# Mutating a minibinder against phosphoribosylanthranilate isomerase

The target is N-(5'-phosphoribosyl)anthranilate isomerase from Alphaproteobacteria, an enzyme of tryptophan biosynthesis.

Target sequence: MRVRVKICCIRSREEASMAVAAGADALGLVGPMPSGPGTIAVAEAAAIAASIPPPVAAVFLSAATELPVLEAQLARVRPAAVQLVATCTPSLRAALKRTFPGLRIIQVLHVTGPESLDEAEKACRNSDALLLDSGRPGEDPPRLGGTGEPHDWRIARRIRDRVSLPVFLAGGLRPENVAAAIAAVRPFAVDVCSGVRRDGGLDRHRLCAFLAAAGDAPPA

Starting minibinder, 64 residues: MSEALKKMTDEQLDVFLAKFEEQWKRKIASSKKKKLSSKAYEKLFFKLLDKFAKNGFSPDFLKQ

The starting site includes a helical stretch of the target, from Pro68 to Arg76, and nearby loop residues such as Pro32, Pro34 and Arg78. The binder meets it mainly with its second and third helices. All structures and binding outcomes here are computed predictions, not assay results.

Each variant is compared with the parent, meaning the best design so far. Mutations are always in the binder.

## L13F

Q: Leu13, in binder helix 2, rests against the target's Ala72, Ala75 and Arg76. What does phenylalanine do here?

A: It is predicted to weaken binding sharply. The variant has no reliable placement on the target, perhaps because the ring is too bulky for the space between the helices.

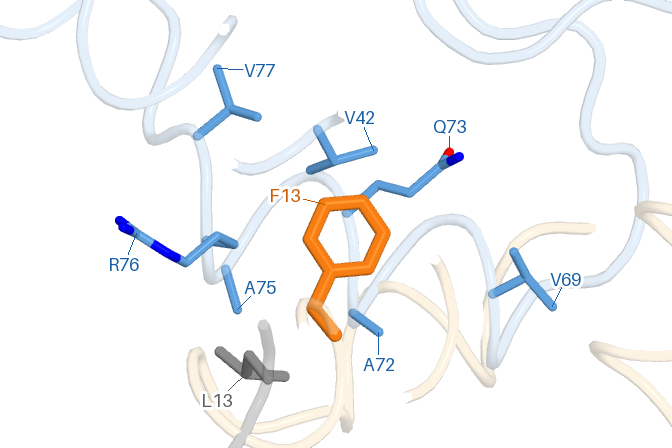
L13F laid onto the parent's pose near Ala72, Ala75 and Arg76, with the old side chain gray, the new one orange and target residues blue. Only one of the repeated predictions is pictured each time, with dashes for its possible hydrogen bonds; the text goes by what most predictions agree on, which may be fewer bonds.

## E42A

Q: Glu42, in binder helix 3, lies against the target's Pro34. What if it is trimmed to alanine?

A: Predicted binding is essentially unchanged, and the parent stays. Alanine only grazes Pro34, so this contact seems to contribute little.

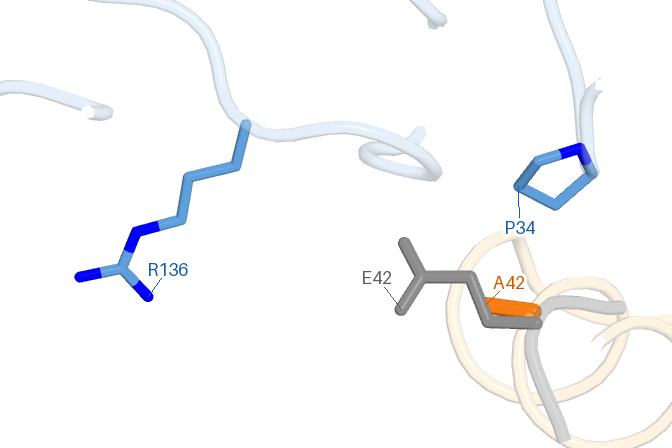
E42A with target residues Pro34 and Arg136.

## E42K

Q: How does lysine fare in place of the same Glu42, beside target Pro34?

A: This mutation is predicted to weaken binding, although lysine keeps the Pro34 contact. Since losing the acid was harmless, the likely problem is the added positive charge, possibly because the target's Arg136 is nearby.

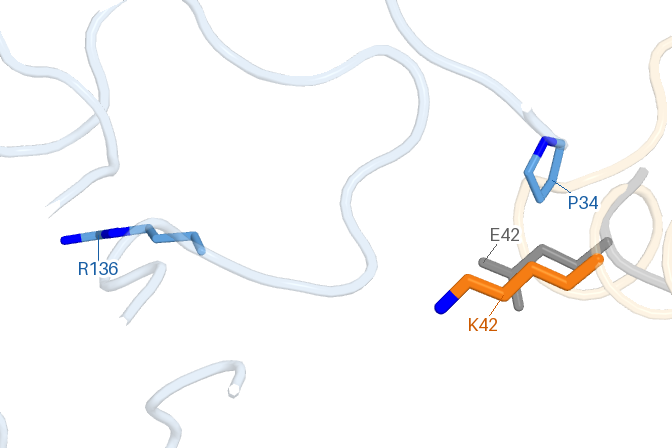
E42K with target residues Pro34 and Arg136.

## L17M

Q: Leu17, in binder helix 2, touches the target's Val42, Ala72 and Gln73. What happens with methionine?

A: The swap is predicted to weaken binding. Methionine reaches the same residues, so the contacts don't explain the loss. Its more flexible chain may cost more to hold in place.

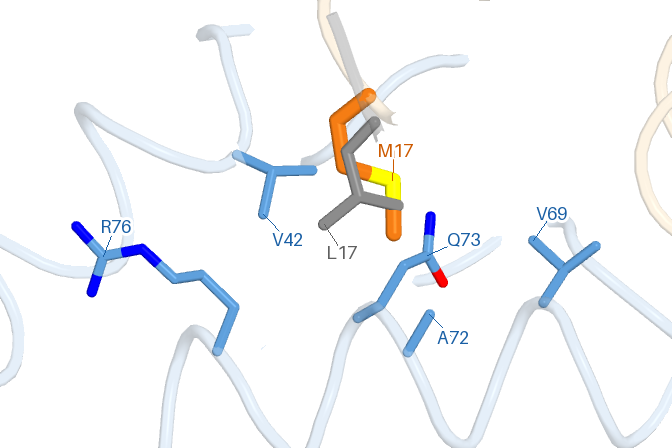
L17M among target residues including Val42, Ala72 and Gln73.

## F45K

Q: Phe45, in binder helix 3, nestles against the target's Pro32, Met33, Pro34 and Ala63. What does lysine do there?

A: It is predicted to weaken binding severely, and no dependable pose emerges. A charged, flexible chain is probably a poor substitute for an aromatic ring on such a nonpolar patch.

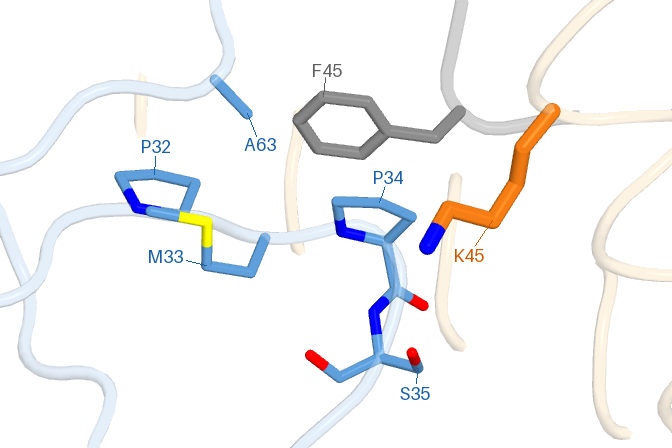
F45K laid onto the parent's pose near Pro32, Met33, Pro34 and Ala63.

## K25A

Q: Lys25, in binder helix 2, makes no lasting contact with the target. What follows when it becomes alanine?

A: The change is predicted to strengthen binding, and K25A becomes the parent. Ala25 has no steady target contact either, so any explanation is indirect. Alanine favors helices, and removing a charge may ease repulsion in this lysine-rich stretch of the binder.

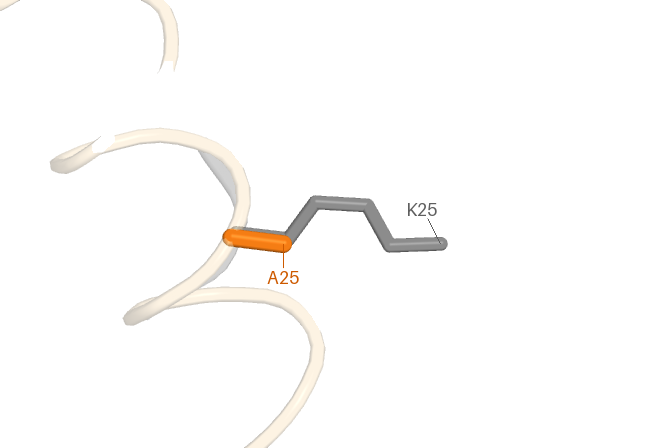
K25A, with no target residue close enough to draw.

## S38K

Q: In the new parent, Ser38 of binder helix 3 touches the target's Gly138 and Glu139 and hydrogen bonds to the Glu139 backbone. What does lysine bring?

A: Predicted binding stays about level, so the mutation is not kept. Lysine still touches both residues and reaches Asp140, but loses the hydrogen bond. The gain and loss may cancel.

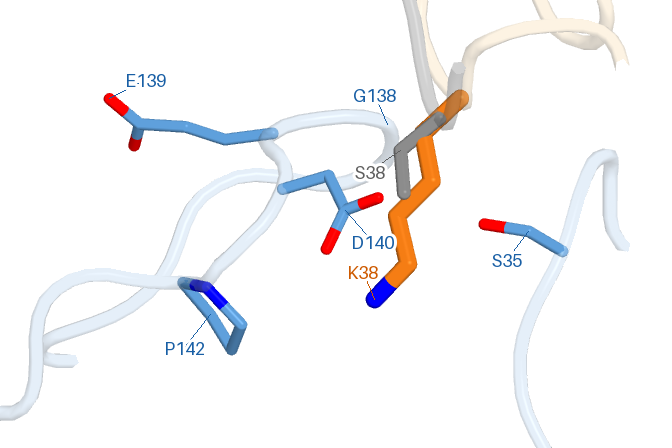
S38K near target residues Gly138, Glu139 and Asp140.

## F45V

Q: What if Phe45, the binder's ring on target Pro32, Met33, Pro34 and Ala63, becomes valine?

A: Valine is predicted to weaken binding by a wide margin. The binder shifts, putting Val45 against the target's Pro68 and Val69. Binder Phe20 leaves Pro32, Glu21 loses its hydrogen bond, and Glu42 approaches the like charge of target Glu66. Nonpolar character alone seems insufficient without the ring's size.

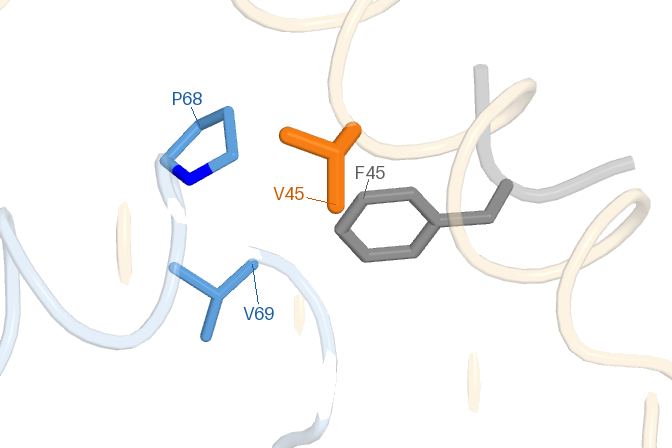
F45V near Pro68 and Val69, with the old binder laid onto the new pose.

## E21P

Q: Glu21, in binder helix 2, touches the target's Pro32 and Ala41 and hydrogen bonds to the backbone of Val42. What is the effect of proline?

A: It is predicted to weaken binding greatly. The pose changes, leaving Pro21 only brushing target Val69, while binder Leu5 slips from Glu71 and Ala72 to Pro68. Proline cannot reproduce glutamate's hydrogen bond and may also distort the helix.

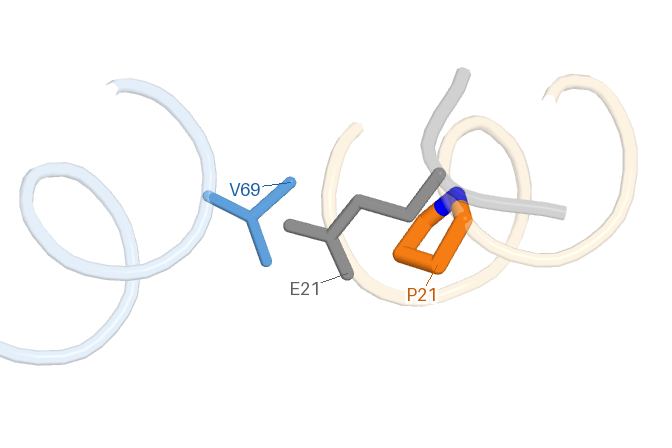
E21P near Val69, with the old binder laid onto the new pose.

## E21K

Q: Lysine is long and helix-friendly. How does it compare with Glu21, which meets target Pro32, Ala41 and the Val42 backbone?

A: It too is predicted to weaken binding drastically, with no trustworthy pose. Glutamate's carboxylate can accept a hydrogen bond from a backbone NH, which neither lysine's amine nor proline's ring can do. That shared loss plausibly underlies both results.

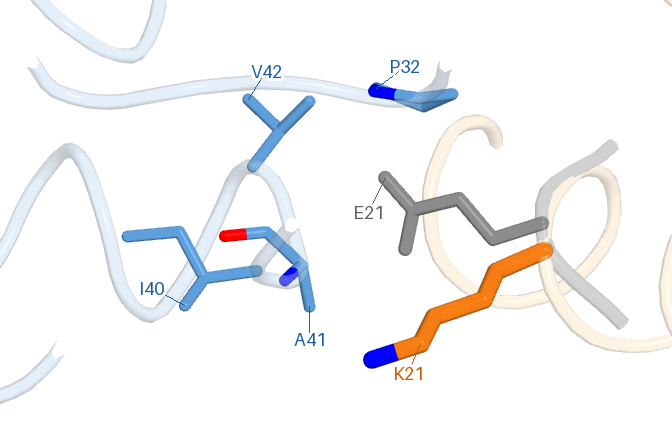
E21K laid onto the parent's pose near Pro32, Ala41 and Val42.

## D10Q

Q: Asp10, in binder helix 2, forms salt bridges with the target's Arg76 and Arg78. What happens with neutral glutamine?

A: Removing the charge this way is predicted to weaken binding. Gln10 still leans on Arg76, but the salt bridges are gone, and binder Met1 loses touch with target Glu71. The arginines appear to favor an acidic partner over a merely polar one.

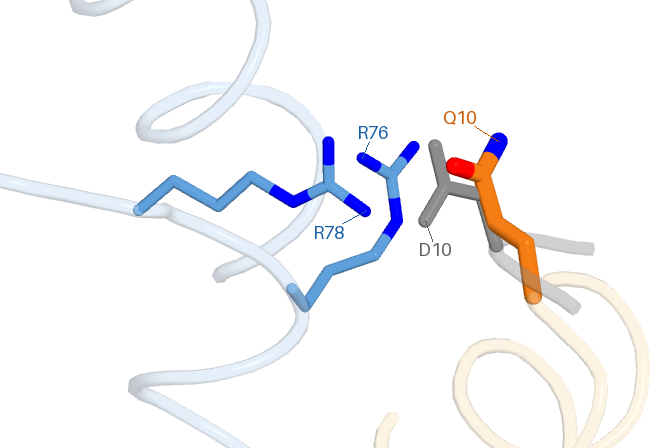
D10Q with target residues Arg76 and Arg78.

## L5M

Q: Leu5, in binder helix 1, sits against the target's Glu71 and Ala72. How does methionine do?

A: It makes no real difference to predicted binding, and the parent stands. Met5 keeps those contacts and adds Pro68. This spot seems to accept either nonpolar chain without rewarding the extra reach.

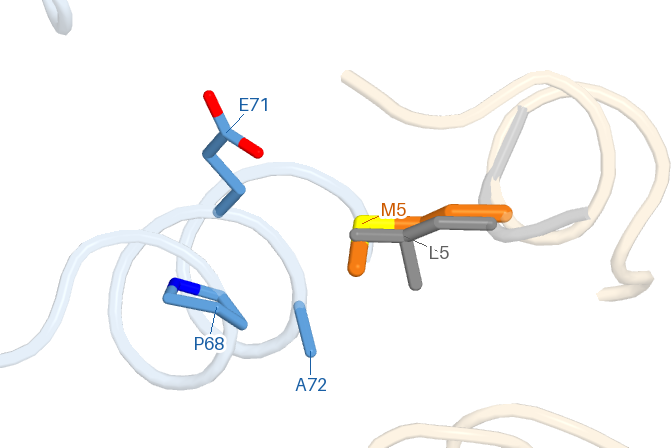
L5M with target residues Pro68, Glu71 and Ala72.

## L13Y

Q: What does tyrosine do in place of binder Leu13, against target Ala72, Ala75 and Arg76?

A: The mutation is predicted to weaken binding heavily, and the binder cannot be placed with confidence. With phenylalanine behaving alike, ring bulk is a likelier cause than the hydroxyl.

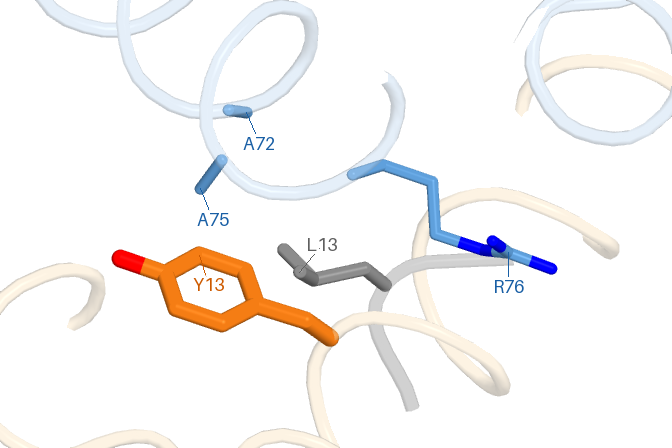
L13Y laid onto the parent's pose near Ala72, Ala75 and Arg76.

## L17M with Ala25 in place

Q: The parent now carries K25A. What does methionine do in this setting when it replaces Leu17, beside target Val42, Ala72 and Gln73?

A: Once again it is predicted to weaken binding while touching the same residues. The repeat suggests a preference for leucine's branched shape that holds in both backgrounds.

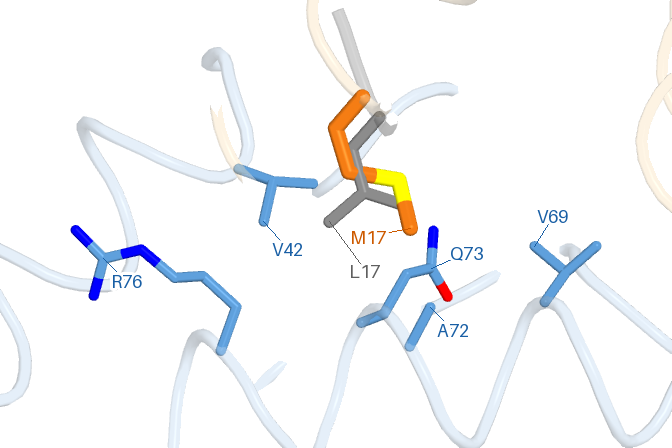
L17M in the K25A background, near Val42, Ala72 and Gln73.

## L36V

Q: Leu36, in the loop before binder helix 3, only skims the target's Asp140. What comes of shortening it to valine?

A: This small change is predicted to weaken binding dramatically. The binder moves, Val36 grazes target Pro34, and binder Asp10 and Leu13 both lose Arg76. Leu36's faint target contact hardly accounts for this, so it may instead help hold the binder's helices in position.

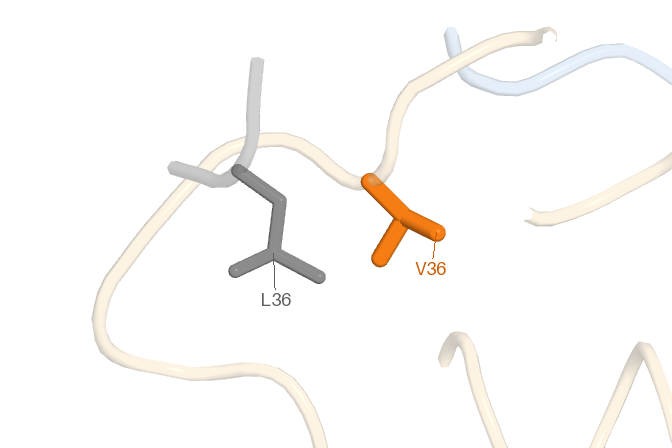
L36V with the old binder laid onto the new pose and no target residue close enough to draw.

## F45Y

Q: Tyrosine adds a hydroxyl to Phe45, the binder's ring on target Pro32, Met33, Pro34 and Ala63. What is the result?

A: It is predicted to strengthen binding, and the mutation is kept. The pose shifts, with Tyr45 now against the target's Pro68, Val69 and Ala72. Binder Phe20 trades Pro32 for Val69, Tyr41 meets target Glu66, and Ser38 hydrogen bonds to that glutamate. Some contacts go, including binder Leu13 with Ala72 and Leu17 with Gln73.

Valine also moved to Pro68 and Val69, so relocation alone cannot explain the gain. A large ring probably covers this surface better. No hydrogen bond from the new hydroxyl to the target is evident.

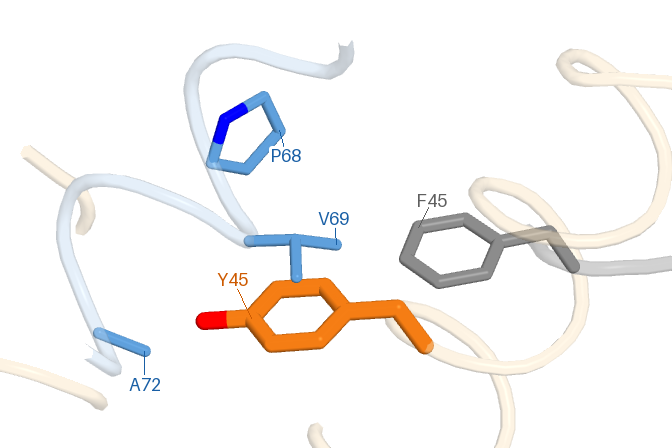
F45Y near Pro68, Val69 and Ala72, with the old binder laid onto the new pose.

## The resulting design

The best design is K25A/F45Y. It has a confidently modelled interface and is predicted to bind far more strongly than the start.

Final sequence: MSEALKKMTDEQLDVFLAKFEEQWARKIASSKKKKLSSKAYEKLYFKLLDKFAKNGFSPDFLKQ

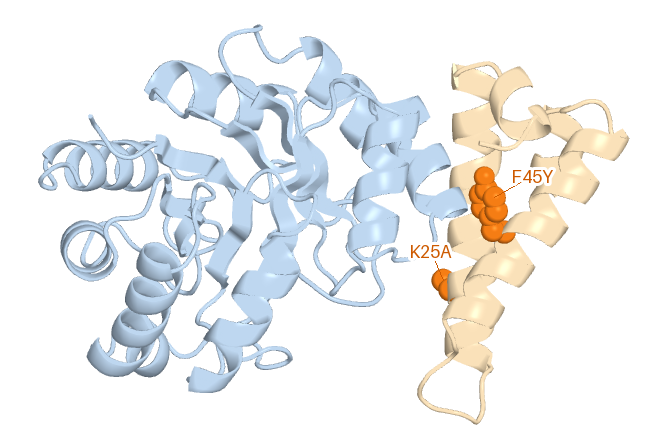
The final complex, with the target pale blue, the binder pale orange and the side chains changed by K25A/F45Y as orange spheres.

## What this target wants

The predictions favor acids facing the target's arginines, with well-fitted nonpolar side chains alongside. In the final model, binder Asp10 pairs with Arg76 and Arg78, and Asp14 with Arg76. Leucine is preferred to aromatic rings at binder position 13 and to methionine at 17, while position 5 accepts leucine or methionine.

Position 45 favors a large aromatic, with tyrosine the best tried. Together with binder Phe20, Tyr41 and Phe46, it covers the target surface around Pro68 and Val69. Away from the interface, alanine is favored over lysine at 25.

The predictions argue against lysine or valine at 45, lysine or proline in place of Glu21, glutamine at 10, lysine at 42 and valine at 36. These preferences come from before the F45Y shift and may not all carry over. Glu21, for instance, still touches target Pro32 in the final model but no longer hydrogen bonds to Val42.